Side-chain changes in a minibinder against a Nocardioides sigma factor

The surface covered by the binder is mainly helical, a stretch of leucines and aromatic side chains bordered by arginines and acidic residues. It belongs to a SigE family RNA polymerase sigma factor from Nocardioides, and the sequence used may represent one domain of the protein. All structures and effects on binding described here are computed, and none has been measured.

Target sequence: MPDSPSTDEDFTAFVAARSPALYRSAWLLTTSAPAAEDLVQSALAKAYVHWRKVQAADDPAAYVHGIVLKTFLSERRRRSSGEIPVDATPDRPSTDRDPTERLALMAALRMLAPLDRAVVVLRYWEDRSVEATAHALRLSPAAVKNRAMRALARLRQTLTDPELHELASTEARHDTH

Starting binder, 64 residues: MSKKVEKLRKELFDEIIEFKRENGPEVAFEAFRLLLLLLSASNEEKIEKVRKEFEELKKRYERR

Co-folded model of the target and the binder:
């Protein structure tokens, strides 16, 4: 029967199907595995509380993804409101054998301001249009383009490819495809 | 040179996006990195390096 007490089973199946993608987006946004796990866990808790709304959405996965993004930006706004960070334990055990390129990518993303990083992740990781990115971040399309250009210029320096500067300049001139 | 470079970039960009979309999250990270490198490429030689890395990525994923 569709109204039996299987709501937890439906949610569990959703989590199993969606958590890896949510975690990868959260990891790129936070540049920290513990922070990404906390972010995803927080977003899934909200999704559980509002499970009927999530199921009723045209795209439940996109709905929960929006919760992740909103939670990330909300936390960053609070931090930038004037508090001095007191946690000075910088260490993370990044001892992976294969992921030198992954570590370089994460270091490069960490150098971006949170909103610029969100623009890059939405535009190029999640493959969203300029308009969809602008809507999700409450930015103008022009601001999205400008932030993306600036972010790519910075990523070029940390990904050890000086031609990123030329590409970013070319993209600013070539609005044409 | 600039028009040829833009055509090559666009072709590879579309291939990487499609690959990332079709193959799930385990390889998407590497595809994302390649996409960022492609956006930085200023000439045909750099784009060909990204294409070589992309072909290697596809081979690794197929072995799994």
């Amino acid at each position: 029967m569709p109204d039996s007490p299987s709501t937890d089973e439906d949610f569990t199946a959703f989590v199993a199907a969606r958590s890896p993608a949510l975690y990868r987006s959260a990891w790129l946004l936070t540049t920290s595995a513990p922070a990404a796990e906390d972010l995803v866990q927080s977003a899934l808790a909200k999704a559980y509380v509002h499970w009927r709304k999530v199921q009723a959405a045209d795209d439940p996965a996109a709905y929960v993804h929006g919760i992740v993004l909103k939670t990330f930006l909300s936390e960053r706004r609070r931090r930038s409101s004037g508090e001095i960070p007191v946690d000075a334990t910088p260490d993370r055990p990044s001892t992976d054998r294969d992921p030198t390129e992954r570590l370089a990518l994460m270091a490069a993303l960490r150098m971006l301001a949170p909103l610029d990083r969100a623009v890059v992740v939405l535009r190029y990781w999640e493959d969203r249009s300029v308009e969809a990115t602008a809507h999700a971040l409450r930015l103008s399309p022009a601001a999205v383009k400008n932030r993306a250009m600036r972010a790519l210029a910075r990523l070029r320096q940390t990904l050890t490819d000086p031609e990123l500067h030329e590409l970013a300049s070319t993209e600013a001139r070539h609005d044409t495809h | 040179m600039s028009k040829k470079v833009e055509k090559l970039r666009k072709e590879l960009f579309d291939e990487i996006i499609e690959f990332k979309r079709e193959n799930g999250p385990e390889v998407a990270f590497e595809a994302f990195r390649l996409l960022l490198l492609l956006l930085s490429a200023s000439n045909e030689e750099k784009i060909e390096k990204v294409r070589k890395e992309f072909e290697e990525l596809k081979k690794r994923y197929e072995r799994r």

The binder has three helices, of which the second makes most of the contacts. Its Phe29 and Phe32 rest against the target's Leu28 and Trp125, while its Leu35, Leu36 and Leu39 cover a patch formed by the target's Tyr124, Leu152 and Leu155. Each step makes one change to the parent sequence, meaning the best design up to that point, and is judged against it.

1. K20Y alters a lysine in the binder's first helix that lies against the target's Trp125 and donates a hydrogen bond to its backbone. The modelled interface deteriorates sharply, and the change is discarded. No reliable pose emerges, so the tyrosine's contacts are unknown. Lysine offers a slender chain for packing and a flexible reach to a backbone carbonyl, and a rigid ring probably cannot do both from this position.

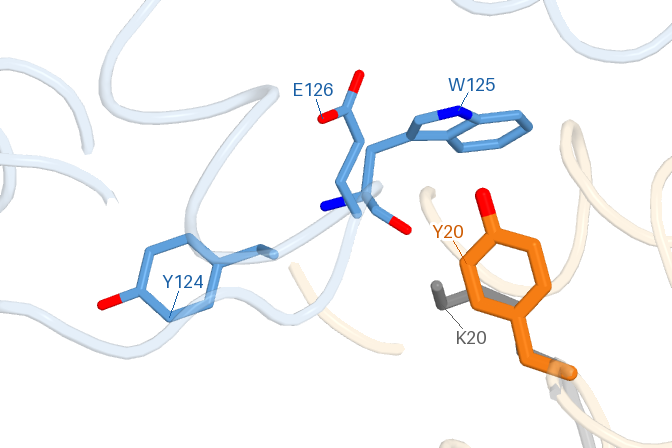
K20Y near the target's Tyr124, Trp125 and Glu126, with the variant laid onto the parent's pose and, as in all close-ups, the old side chain gray, the new one orange and target residues blue. In every panel, a dashed line is a polar contact in that particular model; only those that persist from model to model count as bonds in the text.

2. E30Q removes the charge from a second-helix glutamate that has no consistent contact with the target. This is predicted to boost binding, and the variant becomes the parent sequence. Gln30 only grazes the target's Glu101, but the pose shifts. The binder's Leu36 gains the target's Val120 and Tyr124, while its Phe29 gains Arg24 and leaves Arg102, Leu105 and Met106. A neutral amide plausibly eases repulsion from the target's Asp98 and Glu101, though the repacking may also contribute.

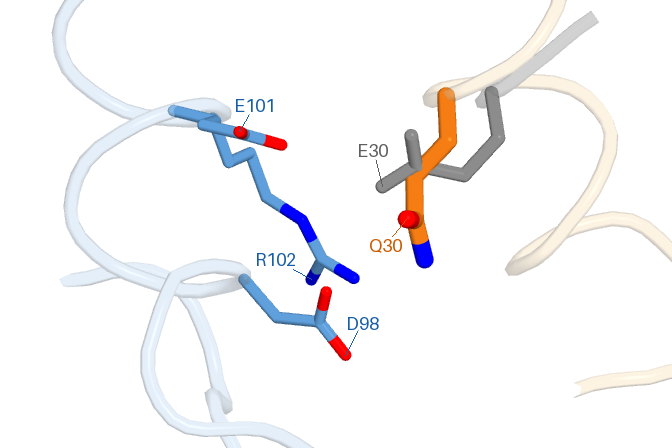
E30Q with the target's Asp98, Glu101 and Arg102.

3. R33A shortens a second-helix arginine that packs against the target's Glu101. Predicted binding diminishes, so the arginine stays. Ala33 just brushes the target's Leu105, and the binder's Phe29 recovers its contact with Arg102. A methyl group presumably leaves space unfilled, and it also removes a positive charge from an acidic neighbourhood.

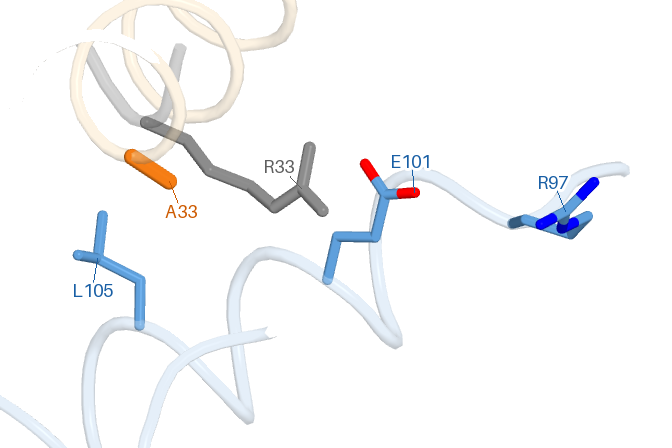
R33A with the target's Arg97, Glu101 and Leu105.

4. In the first helix, R21T replaces an arginine that forms a salt bridge with the target's Asp127. The modelled interface is about as good as before, and the parent sequence stands. Thr21 makes no lasting contact, while the binder's Phe29 picks up the target's Arg102 and Met106, and its Gln30 picks up Asp98. Either these gains offset the loss or the bridge is worth little, as is common for ion pairs exposed to water.

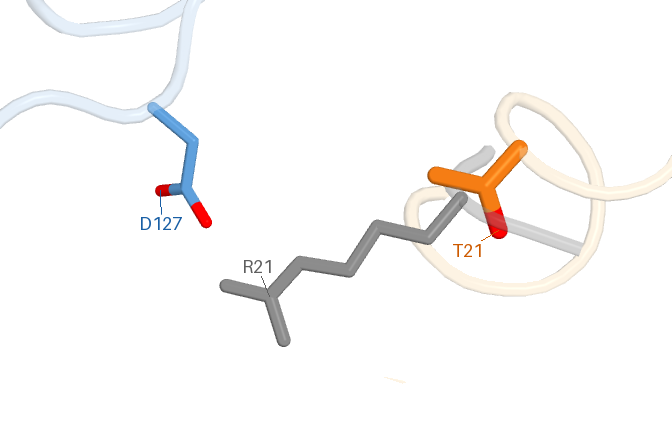
R21T with the target's Asp127.

5. L36H acts on the second helix, where the leucine packs against the target's Val120, Tyr124 and Leu155. A large loss of binding is predicted, and the change is dropped. The variant cannot be placed on the target with confidence. Histidine is flat and polar, and burying its ring nitrogens among largely nonpolar side chains would probably cost hydrogen bonds to water without replacing them.

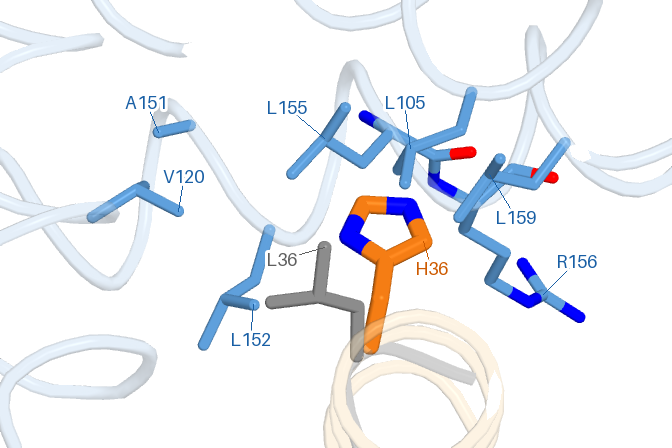
L36H, laid onto the parent's pose, with the target's Leu105, Val120, Ala151, Leu152, Leu155, Arg156 and Leu159.

6. E56L concerns a third-helix glutamate with no regular partner on the target. The modelled interface deteriorates, and the glutamate is retained. Leu56 finds no partner either, yet the binder's Leu36 loses the target's Val120 and Tyr124. The effect appears to be indirect, and the contacts do not show how it arises.

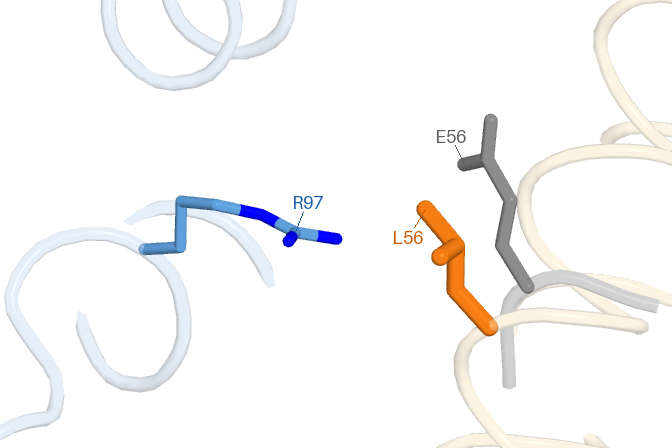
E56L with the target's Arg97.

7. L37K puts a charge in place of a second-helix leucine that rests on the target's Leu159. The change is predicted to diminish binding and is not kept. Lys37 still touches Leu159, the binder's Phe29 regains the target's Arg102, and its Ser40 adds a hydrogen bond to the backbone of Leu152. Despite these additions, lysine is probably a poorer cover for a nonpolar side chain, and its charge may be unwelcome near the target's Arg156.

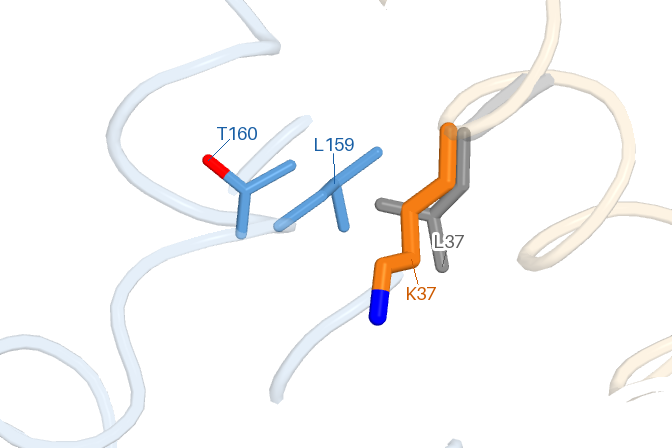
L37K with the target's Leu159 and Thr160.

8. L36M exchanges the binder leucine that meets the target's Val120, Tyr124 and Leu155 for an unbranched nonpolar residue. Here the modelled interface deteriorates, leaving the parent sequence in place. Met36 keeps Val120 and Tyr124 but trades Leu155 for Leu105. The binder's Leu35 also loses the target's Tyr124, and its Phe29 loses Arg24. Nonpolar character alone seems insufficient, and leucine's compact, branched shape may fit the site better.

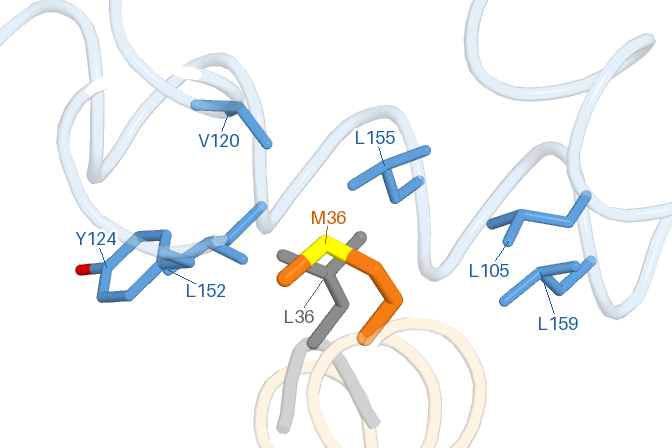
L36M with the target's Leu105, Val120, Tyr124, Leu152, Leu155 and Leu159.

9. E18R reverses the charge of a first-helix glutamate that makes no sustained contact with the target. Predicted binding is essentially unchanged, and the change is not adopted. Arg18 likewise stays clear of the target, which probably explains why the sign of the charge matters so little here.

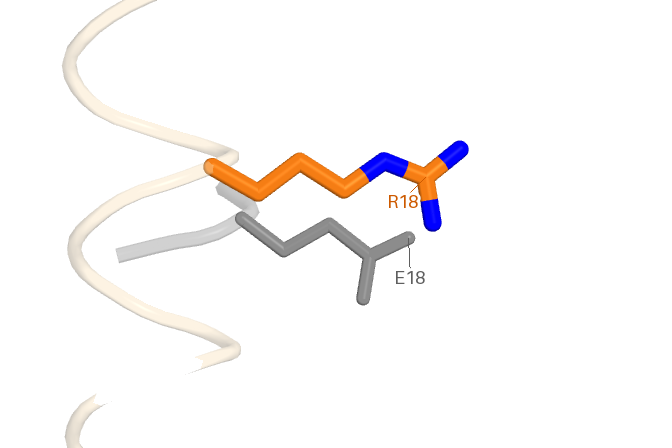
E18R, with no target residue close enough to be drawn.

10. K46Q neutralises a third-helix lysine that only skims the target's Arg156. The modelled interface improves, and this variant, which also carries E30Q, is the new parent sequence. Gln46 now packs against Arg156. Elsewhere the binder's Glu26 gains the target's Arg102 and its Phe29 gains Arg102 and Leu105, although its Leu36 lets go of Val120. The likely reason is that glutamine can approach the arginine without the repulsion that a lysine would meet.

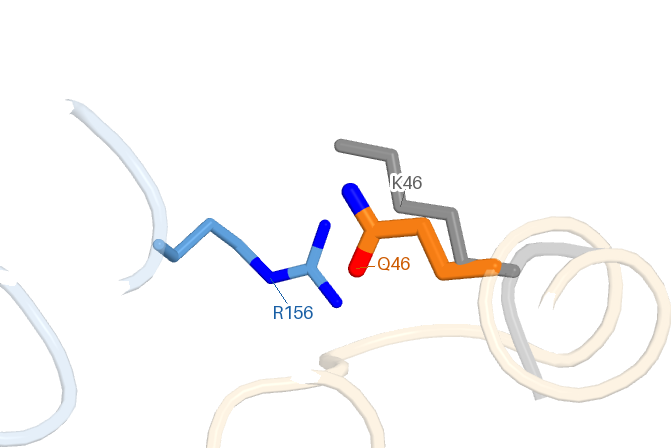
K46Q with the target's Arg156.

11. A41W enlarges an alanine in the loop after the second helix, where it makes only glancing contact with the target's Arg156. This is predicted to diminish binding greatly, and alanine remains. Trp41 does pack on Arg156, and the binder's Ile17 gains the target's Asp127. However, the binder's Glu26, Phe29 and Gln30 lose their packing on the target's Arg102, Leu105 and Glu101, respectively. The bulky ring may lever the far end of the helix out of position.

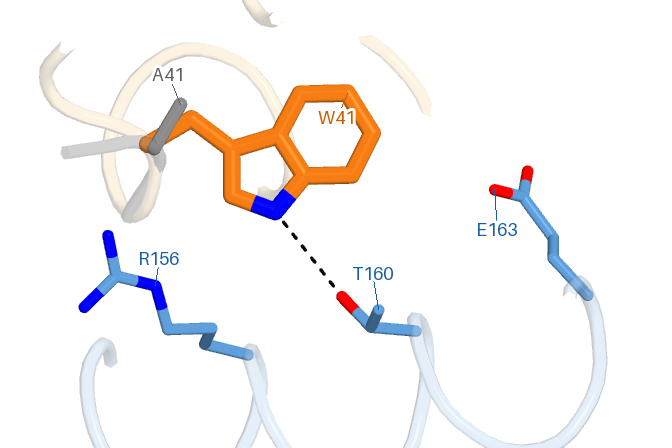
A41W with the target's Arg156, Thr160 and Glu163.

12. R60K keeps the charge of a third-helix arginine that forms a salt bridge with the target's Glu101. The modelled interface neither improves nor deteriorates appreciably, so the parent sequence continues. Lys60 has no persistent contact with the target. The bridge therefore seems dispensable, although a nearby positive charge could still be useful.

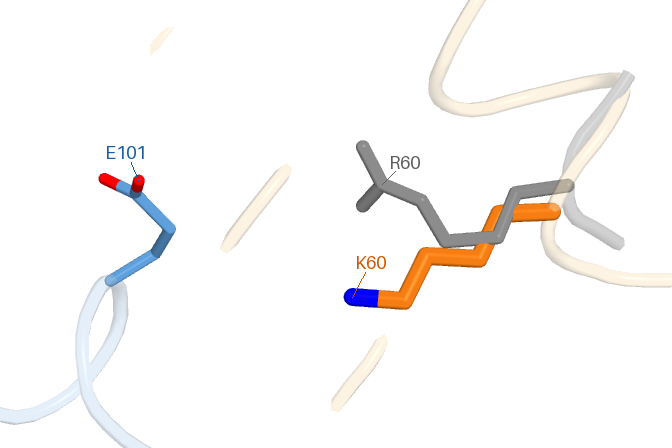
R60K with the target's Glu101.

13. L35Y introduces a ring at a second-helix position where leucine lies against the target's Tyr124. Binding is predicted to stay much the same, and the change is set aside. Tyr35 keeps the Tyr124 contact, and the binder's Arg33 gains packing on the target's Glu101 and Leu105. The position probably lies at the edge of the patch, where a larger side chain has room but adds little.

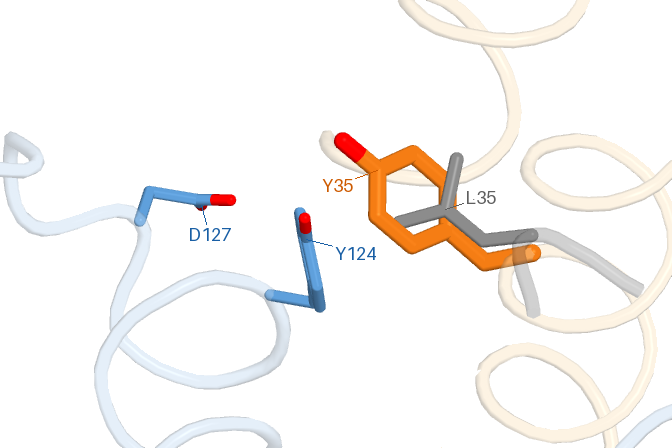
L35Y with the target's Tyr124 and Asp127.

14. A28V adds bulk to a second-helix alanine that sits against the target's Trp125. The predicted result is diminished binding, and the variant is not taken forward. Val28 still touches Trp125, but the binder's Glu26 loses its packing and salt bridge with the target's Arg102, and its Glu53 comes close to the like-charged Glu101. Valine may prop the helix away from the tryptophan, and it is also less suited to a helix than alanine.

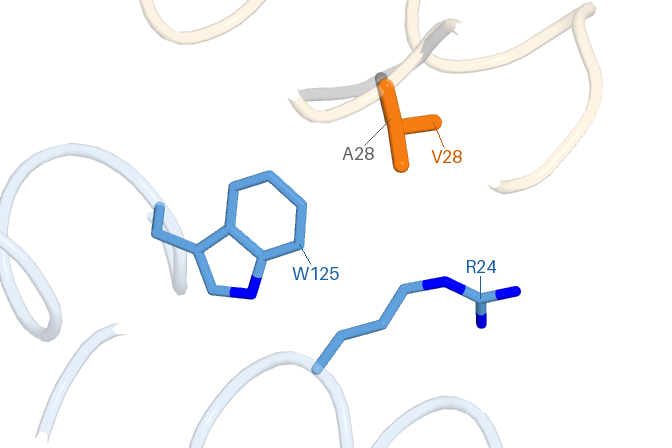
A28V with the target's Arg24 and Trp125.

15. L36F replaces the binder leucine that, in the current parent sequence, contacts the target's Tyr124 and Leu155. The modelled interface deteriorates severely, and leucine is kept. Phe36 reaches the target's Leu105, Leu109, Val120, Leu152, Leu155 and Leu159, but not Tyr124. Meanwhile the binder's Lys20 stops packing on the target's Trp125, and its Glu26 parts from Arg102. The ring apparently makes its many contacts at the expense of the wider fit. Together with the histidine and methionine variants, this suggests a site that selects for both shape and nonpolar character.

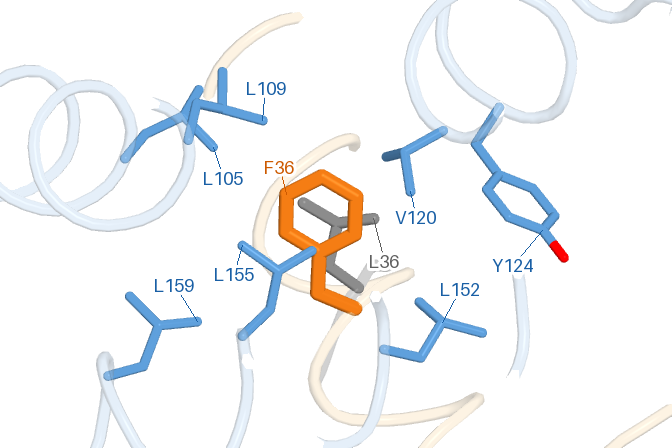
L36F with the target's Leu105, Leu109, Val120, Tyr124, Leu152, Leu155 and Leu159.

The best design overall is E30Q+K46Q, from step 10. Its interface is modelled with confidence, and it is predicted to bind far better than the starting design.

Final binder sequence: MSKKVEKLRKELFDEIIEFKRENGPEVAFQAFRLLLLLLSASNEEQIEKVRKEFEELKKRYERR

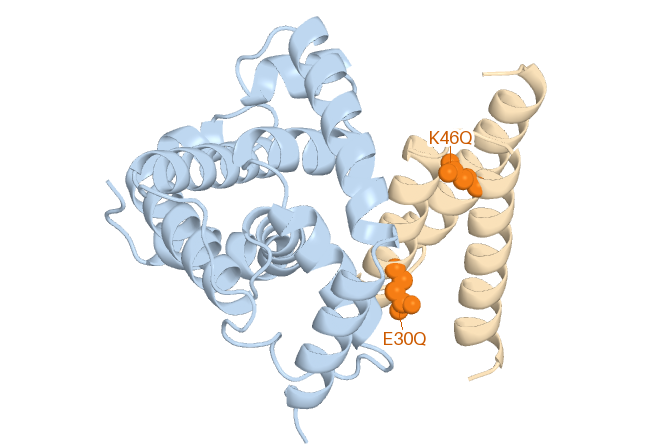
The whole final complex, with the target pale blue, the binder pale orange and the side chains that differ from the start shown as orange spheres.

For this target, the predictions favor a binder whose second helix lays closely fitted nonpolar side chains along the surface. The binder's Phe29 and Phe32 cover the target's Leu28, Leu105 and Trp125, and its Leu39 meets Tyr124 and Leu152, although these binder positions are not varied here. Among the residues tested, the preferred ones are leucine at 36 against the target's Tyr124 and Leu155, leucine at 37 against Leu159, and a small alanine at 28 against Trp125. Position 35 accepts leucine or tyrosine.

Around this core, the models favor Lys20 for its hydrogen bond to the target's Trp125 backbone, and arginine over alanine at 33. Neutral glutamine is preferred at 30 and 46, where the original residues share the charge of the target's nearby Glu101 and Arg156, respectively. The salt bridges from binder positions 21 and 60 each appear expendable. The predictions argue against added bulk at 28 and 41, a ring at 20, histidine, methionine or phenylalanine at 36, lysine at 37 and leucine at 56. Additional contacts seem to help only when the rest of the binder stays well seated.